The starting design is a nanobody set against a GntR family transcriptional regulator from Carnobacteriaceae. The gains and losses in binding described here, like the structures, come from a computational model and not from experiment.

The target sequence: MFIEVETTSTIPIYTQLINQIKKAIVKRELTEGDYLPSVRILASDLSVNMHTVNKAYNLLTDEGILLKSNKGYTISPIENREATPELASEIQARLEEILVDAFVHECSEELITEWIAKISVKLRKGEE

The starting nanobody: EVQLVESGGGLVQAGGSLRLSCAASGRTDSIAWMGWFRQAPGKERTFVARIKLNNGYKYYADSVKGRFTISRDNAKNTVYLQMNSLKPEDTAIYYCAAMEYGLLRRSADYWGQGTQVTVSS

The predicted pose of the binder on its target:
């Protein structure tokens, strides 16, 4: 995948970067030990402020997704990314919010299960 | 410094196939990805496909998915683009590219000189 930004979105640009980097890891496009572009290189490619890219990289580092060294930023080993009980609980709470919204709009459990299967296949296979 | 040499372009009828090759030489140790871009007359160069050299992960432009296949031969430092079911809109100069990073849309670190592909109706 390419990283892109949508400047007209209500989603902050640094959040868009975080989500796309996480998606690349889930798809195995980025794997443990891979280098990301420097803050400067990525900011230039996207025509965005370096501060925005730096914020995204710092948040990913704080979350344990990236490792920072004198050579740049790399993807963390899997063990550094395993969910703590606290993080797992936070993910479950967000999932509950999504399910409430889906059920209020009369989406069945069967439909949601189909969505999960299709999304999971897409994320694991990528665009092969 | 890296040198990229493409081959395999030519003239083919719509529905036909071509296989492009790109041989890399020089200092290739920093290159994480190789791939292909194309430039139609009067248009900007656009992404076609790339492959991650260490694990074979592949990424395709939507316009070529299901028709084109990228592959590589590590022993020869060579990347291939198998182009099937060719259409007139596939007519372009095809450039081999080498990239340190796979996330960048607009740049590659090294380019070949290009090979012409012409698809007649």

Residues are numbered sequentially along each chain, without an antibody numbering scheme. The nanobody's F47, R50, Y59 and R105 gather around the target's N-terminus, M1 to E4. Its W33 in CDR1 and R50, K52 and Y57 in CDR2 meet the target loop around E29. CDR3 lies across the target's I3, L30 and Y35 to P37 and reaches the helix carrying I41 and D45. This design is the first baseline.

The first design combines Y59N and L104V. In CDR2, Y59 rests on the target's M1 and F2, while L104 in CDR3 lies against its P37, I41 and D45. The pair is predicted to stabilize the complex and becomes the baseline. N59 hydrogen-bonds to the backbone of the target's M1, and V104 touches its P37, L42 and D45. Either the new polar contact or the more compact hydrophobic side chain could be responsible.

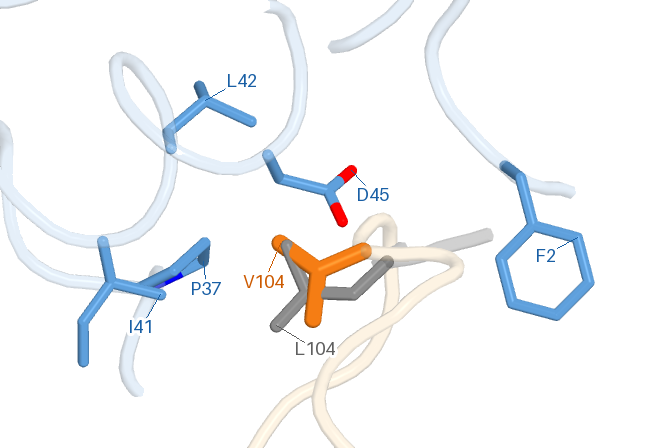
L104V beside the target's F2, P37, I41, L42 and D45, with the old side chain gray, the new one orange and target residues blue. Dashes in these pictures mark polar contacts in a single prediction; a bond that most other predictions lack is treated as absent in the text.

K58A shortens a CDR2 lysine that only grazes the target's E127. Predicted binding is reduced, so the lysine stays. A58 makes no lasting contact with the target. So faint a contact explains little, although a positive charge may be useful near the target's acidic tail.

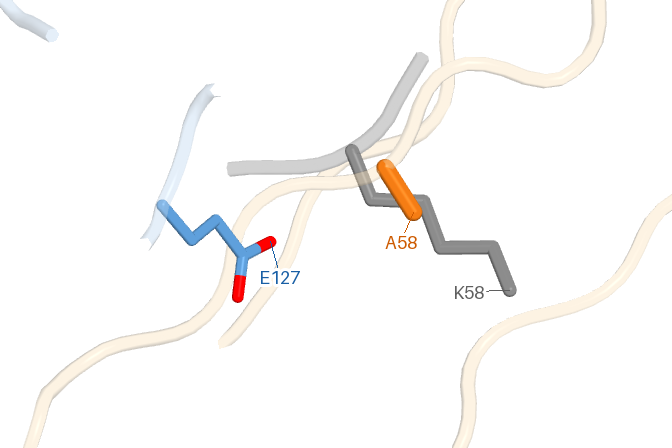
K58A and the target's E127.

W33Y exchanges one aromatic residue for another in CDR1, where the tryptophan leans on the target's E29. This design is a better predicted binder, and Y33 is carried forward. The tyrosine keeps the packing and adds a hydrogen bond to E29. Nearby, the binder's K52 gives up its hydrogen bond to the target's T31 but settles against E29, and its N55 bonds to the E29 backbone. The likely advantage is a ring with a hydroxyl placed to reach the carboxylate.

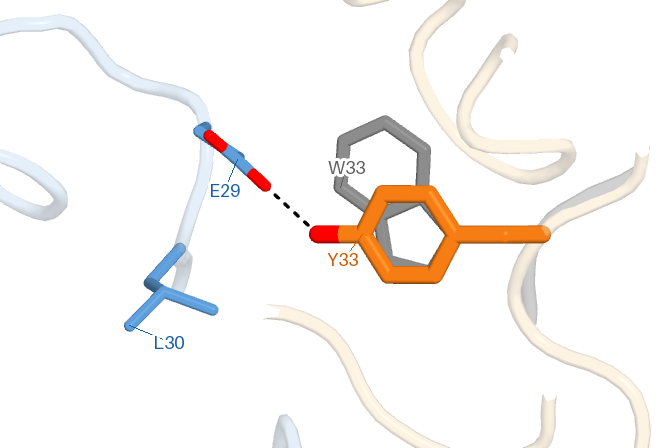
W33Y with the target's E29 and L30.

The next design pairs K52Y with Y101W. K52 contacts the target's E29, including its backbone, and forms a salt bridge with its D34. Y101 in CDR3 covers the target's Y35, L36, P37 and I41. The mutations are predicted to destabilize the complex severely, and neither is kept. The model finds no reliable placement for the nanobody, so there are no new contacts to read. Losing the salt bridge and crowding the interface with larger rings are both plausible causes.

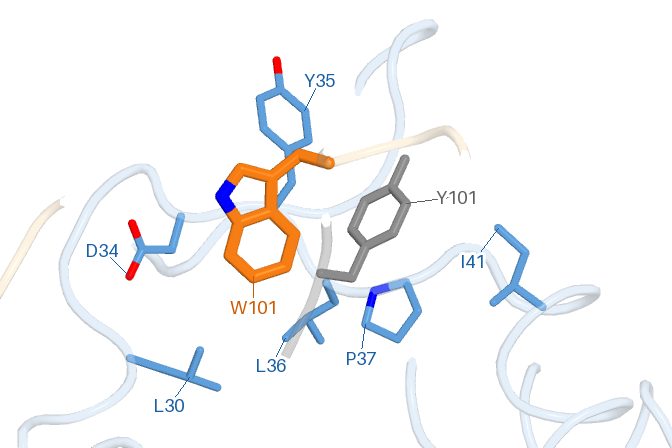
Y101W, laid onto the baseline pose, with the target's L30, D34, Y35, L36, P37 and I41.

V104D puts a carboxylate in place of the valine that touches the target's P37, L42 and D45. The design is predicted to bind far more weakly, and the baseline stands. D104 ends up against the target's M1 and F2, with a backbone hydrogen bond to I3 and its charge close to that of E29. The binder's R50 also loses its bond to the target's M1 backbone. A negative charge is probably unwelcome on this partly hydrophobic, partly acidic surface.

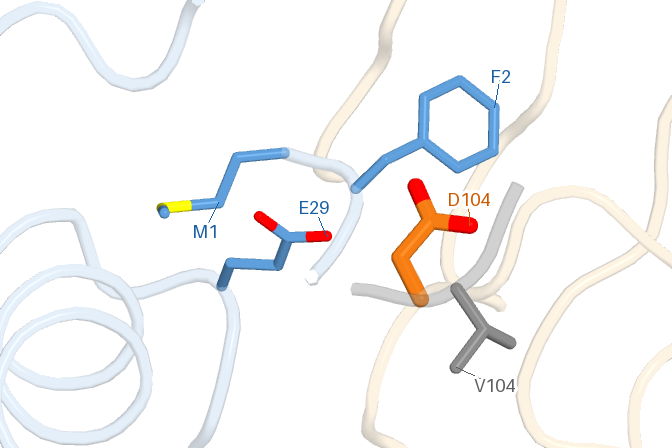
V104D near the target's M1, F2 and E29, with the old binder laid onto the new pose.

Y101L replaces the ring lying over the target's Y35, L36, P37 and I41 with a branched aliphatic group. The result is a poorer predicted binder and is set aside. L101 keeps all of these neighbors except I41. Further along CDR3, V104 leaves the target's P37, and R105 and R106 lose their backbone hydrogen bonds to its D45. The cost may lie in this disturbance of the loop more than in position 101 itself.

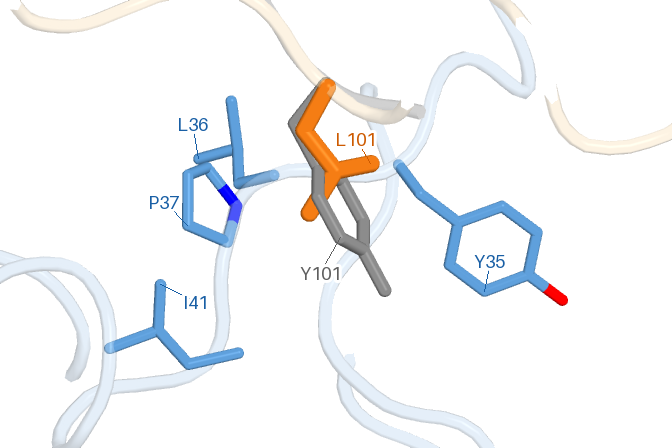
Y101L over the target's Y35, L36, P37 and I41.

L103S makes a hydrophobic CDR3 position small and polar. The leucine nestles against the target's I3 and L30, and its backbone hydrogen-bonds with those of M1 and I3. Predicted binding is sharply reduced, so L103 remains. The serine design cannot be positioned on the target with confidence. Serine could in principle make the same backbone bonds, which suggests that the leucine side chain serves as a hydrophobic anchor.

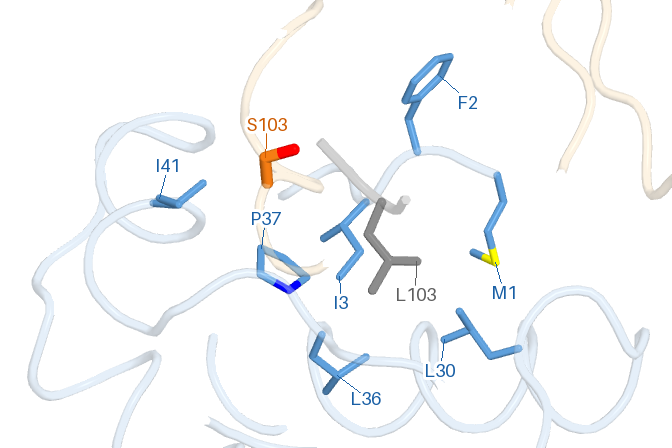
L103S, laid onto the baseline pose, among the target's M1, F2, I3, L30, L36, P37 and I41.

Y57D and R106K come together. Y57 in CDR2 lies against the target's E29, G126 and E127 and bonds to the E127 backbone, while R106 uses its own backbone to bond to the target's D45. This is a much poorer predicted binder, and both mutations are dropped. No dependable pose emerges. Aspartate is the likelier culprit, since it removes a ring and adds negative charge among glutamates, but the pair does not isolate it.

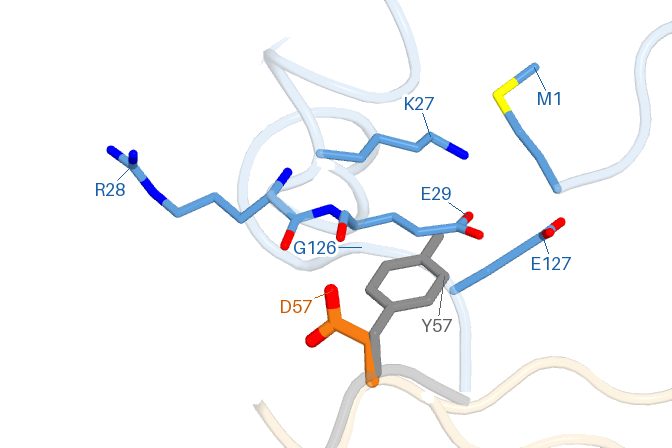
Y57D, laid onto the baseline pose, with the target's M1, K27, R28, E29, G126 and E127.

Another design combines R50L and L103W. R50 bonds to the target's M1 backbone, touches its F2 and forms a salt bridge with its E29, and L103 sits against the target's I3 and L30. The model predicts much weaker binding, leaving the baseline as it is. L50 merely brushes the target's F2 and W103 its M1, and the binder's Y33 loses its hold on the E29 side chain. Leucine cannot supply the polar bonds and tryptophan may be too bulky for the site, so either could be at fault.

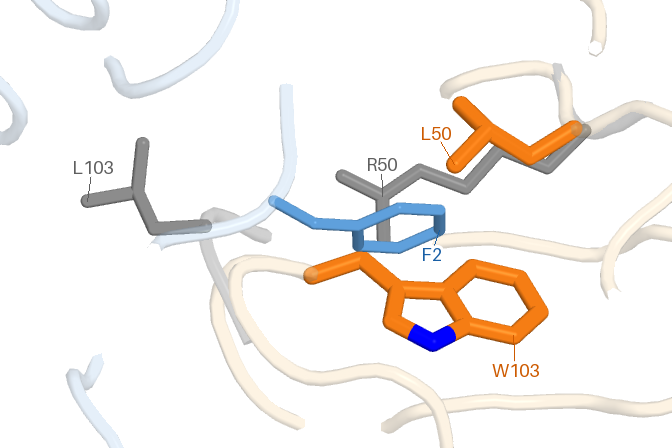
L103W and R50L with the target's F2, the old binder laid onto the new pose.

K58R and R106F alter a lysine that now touches the target's E128 and an arginine whose backbone bonds to its D45. Predicted binding is essentially unchanged, and the pair is not adopted. R58 skims the target's G126 to E128, and F106 preserves the bond to D45. This makes chemical sense, because position 58 keeps its charge and a backbone bond needs no particular side chain.

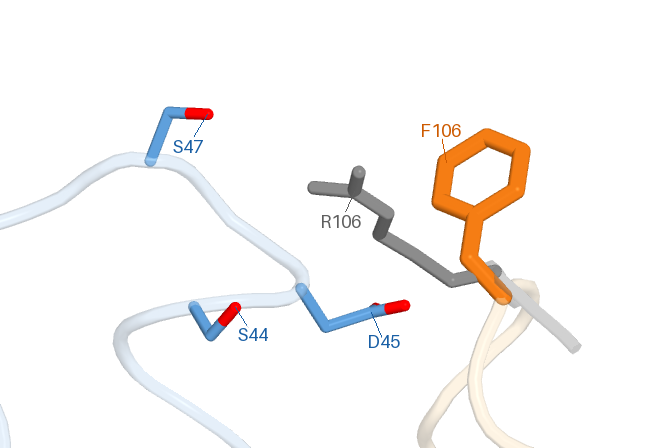
R106F beside the target's S44, D45 and S47.

Y101S returns to the tyrosine covering the target's Y35, L36, P37 and I41. The design is predicted to bind about as tightly as the baseline, which keeps Y101. Serine touches only the target's L36 and P37. The ring therefore seems dispensable, and lost packing alone cannot explain why leucine fares worse here.

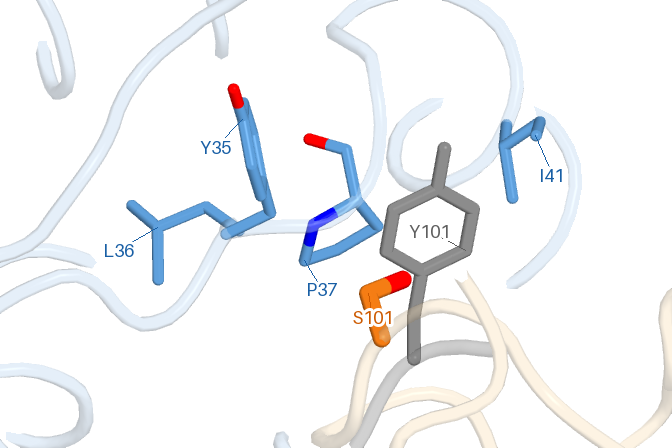
Y101S with the target's Y35, L36, P37 and I41.

R50Y replaces the CDR2 arginine that links the target's M1, F2 and E29, the last through a salt bridge. Predicted binding is improved, and this becomes the baseline. Y50 retains the M1 backbone bond and the F2 contact, and it both presses against E29 and hydrogen-bonds to it. The binder's framework F37 now reaches the target's F2, its G102 pairs backbones with the target's Y35, and its L103 reaches I21. In exchange, L103 loses its backbone bond to the target's I3, and V104 leaves P37 and D45. A ring that both packs and bonds appears to outweigh the charge, though the rearranged CDR3 may contribute.

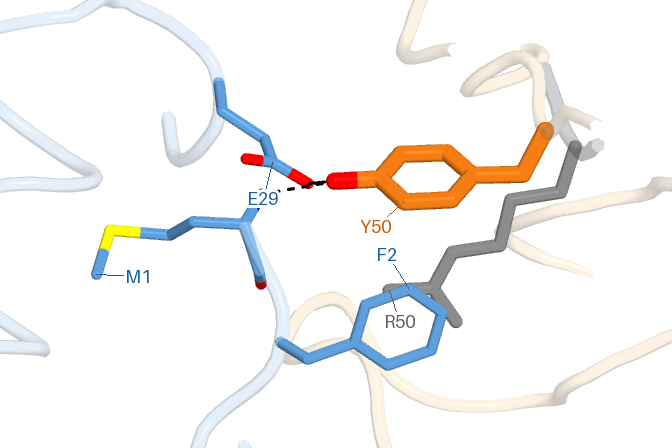
R50Y with the target's M1, F2 and E29.

Y57W is paired with Y101N. In this baseline Y57 touches the target's K27, E29 and G126, and Y101 still spans its Y35 to P37 and I41. The design is predicted to bind far more weakly and is discarded. W57 keeps its neighbors, adds the target's R28 and bonds to E29. N101 holds only the target's L36 and P37, and the binder's R105 slips off L42. These contacts do not explain so large a loss, since serine at 101 has the same partners at no evident cost on the earlier baseline.

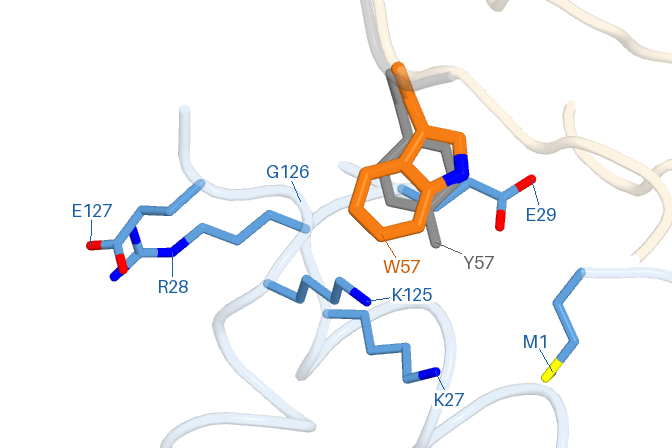
Y57W among the target's M1, K27, R28, E29, K125, G126 and E127.

R105H and R106S remove neighboring CDR3 arginines. R105 now lies along the target's P37 and L42 and forms a salt bridge with D45, while R106 touches the target's F2 and forms a salt bridge with E4. Together they are predicted to destabilize the complex greatly, so the arginines stay. H105 has only glancing contact with the target's F2 and D45, and S106 has no stable partner. The binder's L103 also withdraws from the target's I21. Losing the salt bridges probably loosens the whole loop.

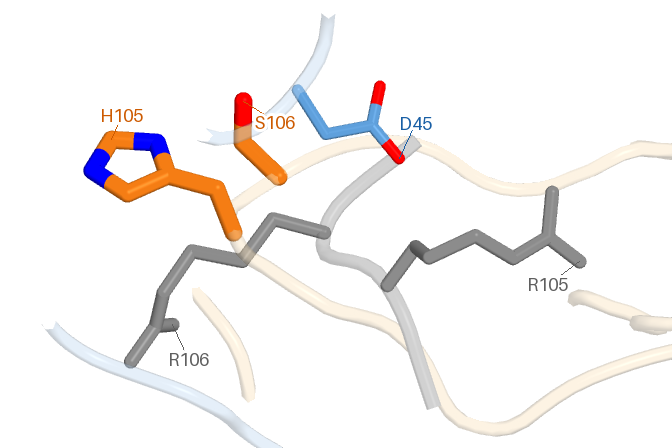
R105H and R106S with the target's D45, the old binder laid onto the new pose.

Y33L swaps out the CDR1 tyrosine that packs against and bonds to the target's E29. Predicted binding falls steeply, and Y33 is retained. L33 makes no steady contact, and the binder's Y50 loses its contacts with the target's F2 and E29, although Y57 picks up a bond to E29. The ring at 33 thus seems to support Y50 as well as engaging the target itself.

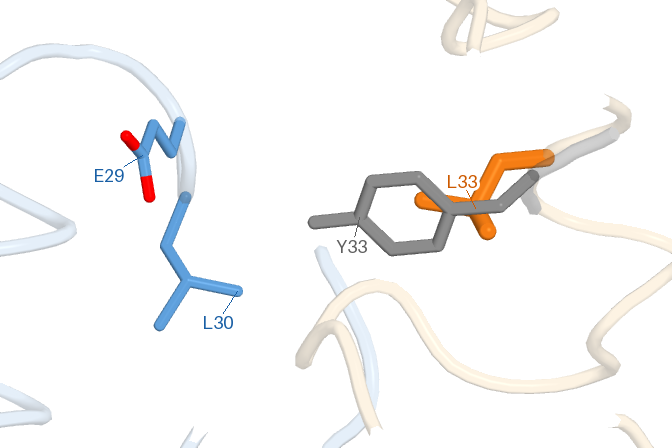
Y33L with the target's E29 and L30.

R105L changes only the arginine that runs over the target's P37 and L42 to pair with D45. This is a poorer predicted binder, and the baseline holds. Leucine still touches the target's P37 and D45 but loses L42 and the salt bridge. Elsewhere, the binder's Y33 shifts from the side chain of the target's E29 to its backbone, and F37 leaves F2. The position probably needs arginine's reach and charge as well as its hydrocarbon stem.

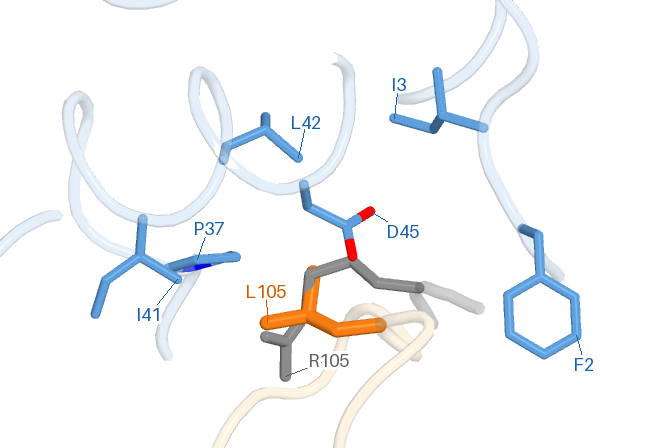
R105L with the target's F2, I3, P37, I41, L42 and D45.

The best design overall carries W33Y, R50Y, Y59N and L104V. It is predicted to bind far more tightly than the starting nanobody, and its interface is modelled with confidence.

Its sequence: EVQLVESGGGLVQAGGSLRLSCAASGRTDSIAYMGWFRQAPGKERTFVAYIKLNNGYKNYADSVKGRFTISRDNAKNTVYLQMNSLKPEDTAIYYCAAMEYGLVRRSADYWGQGTQVTVSS

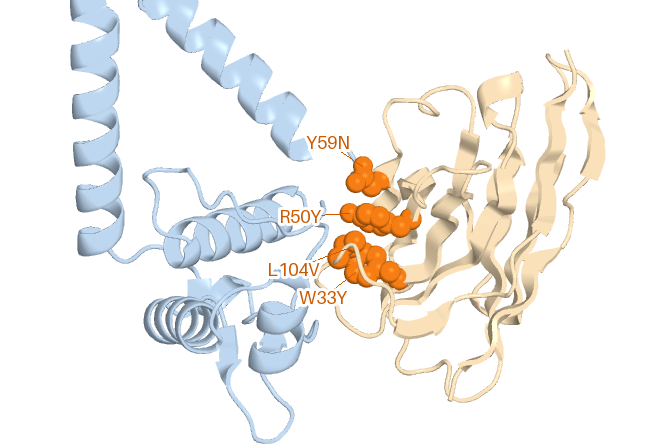
The final complex, with the target pale blue, the binder pale orange and side chains that differ from the start shown as orange spheres.

The predictions favor a binder that holds the target's E29 and N-terminus together. Tyrosines at binder positions 33 and 50 combine packing with hydrogen bonds to E29, while F37, F47 and Y50 surround the target's F2. The binder's K52 pairs with the target's D34 and Y57 flanks E29, though neither is tested alone. In CDR3, the model favors leucine at 103 against the target's I3, I21, P37 and L42, an uncharged residue such as valine at 104, and arginine at 105 facing D45. R106 pairs with the target's E4 in the final pose, but its separate value is uncertain. Position 101 accepts tyrosine or serine better than leucine, and position 58 seems to prefer a positive charge. The changes to avoid are acidic side chains near the target's carboxylates, a small polar residue at 103, and leucine in place of Y33 or R105.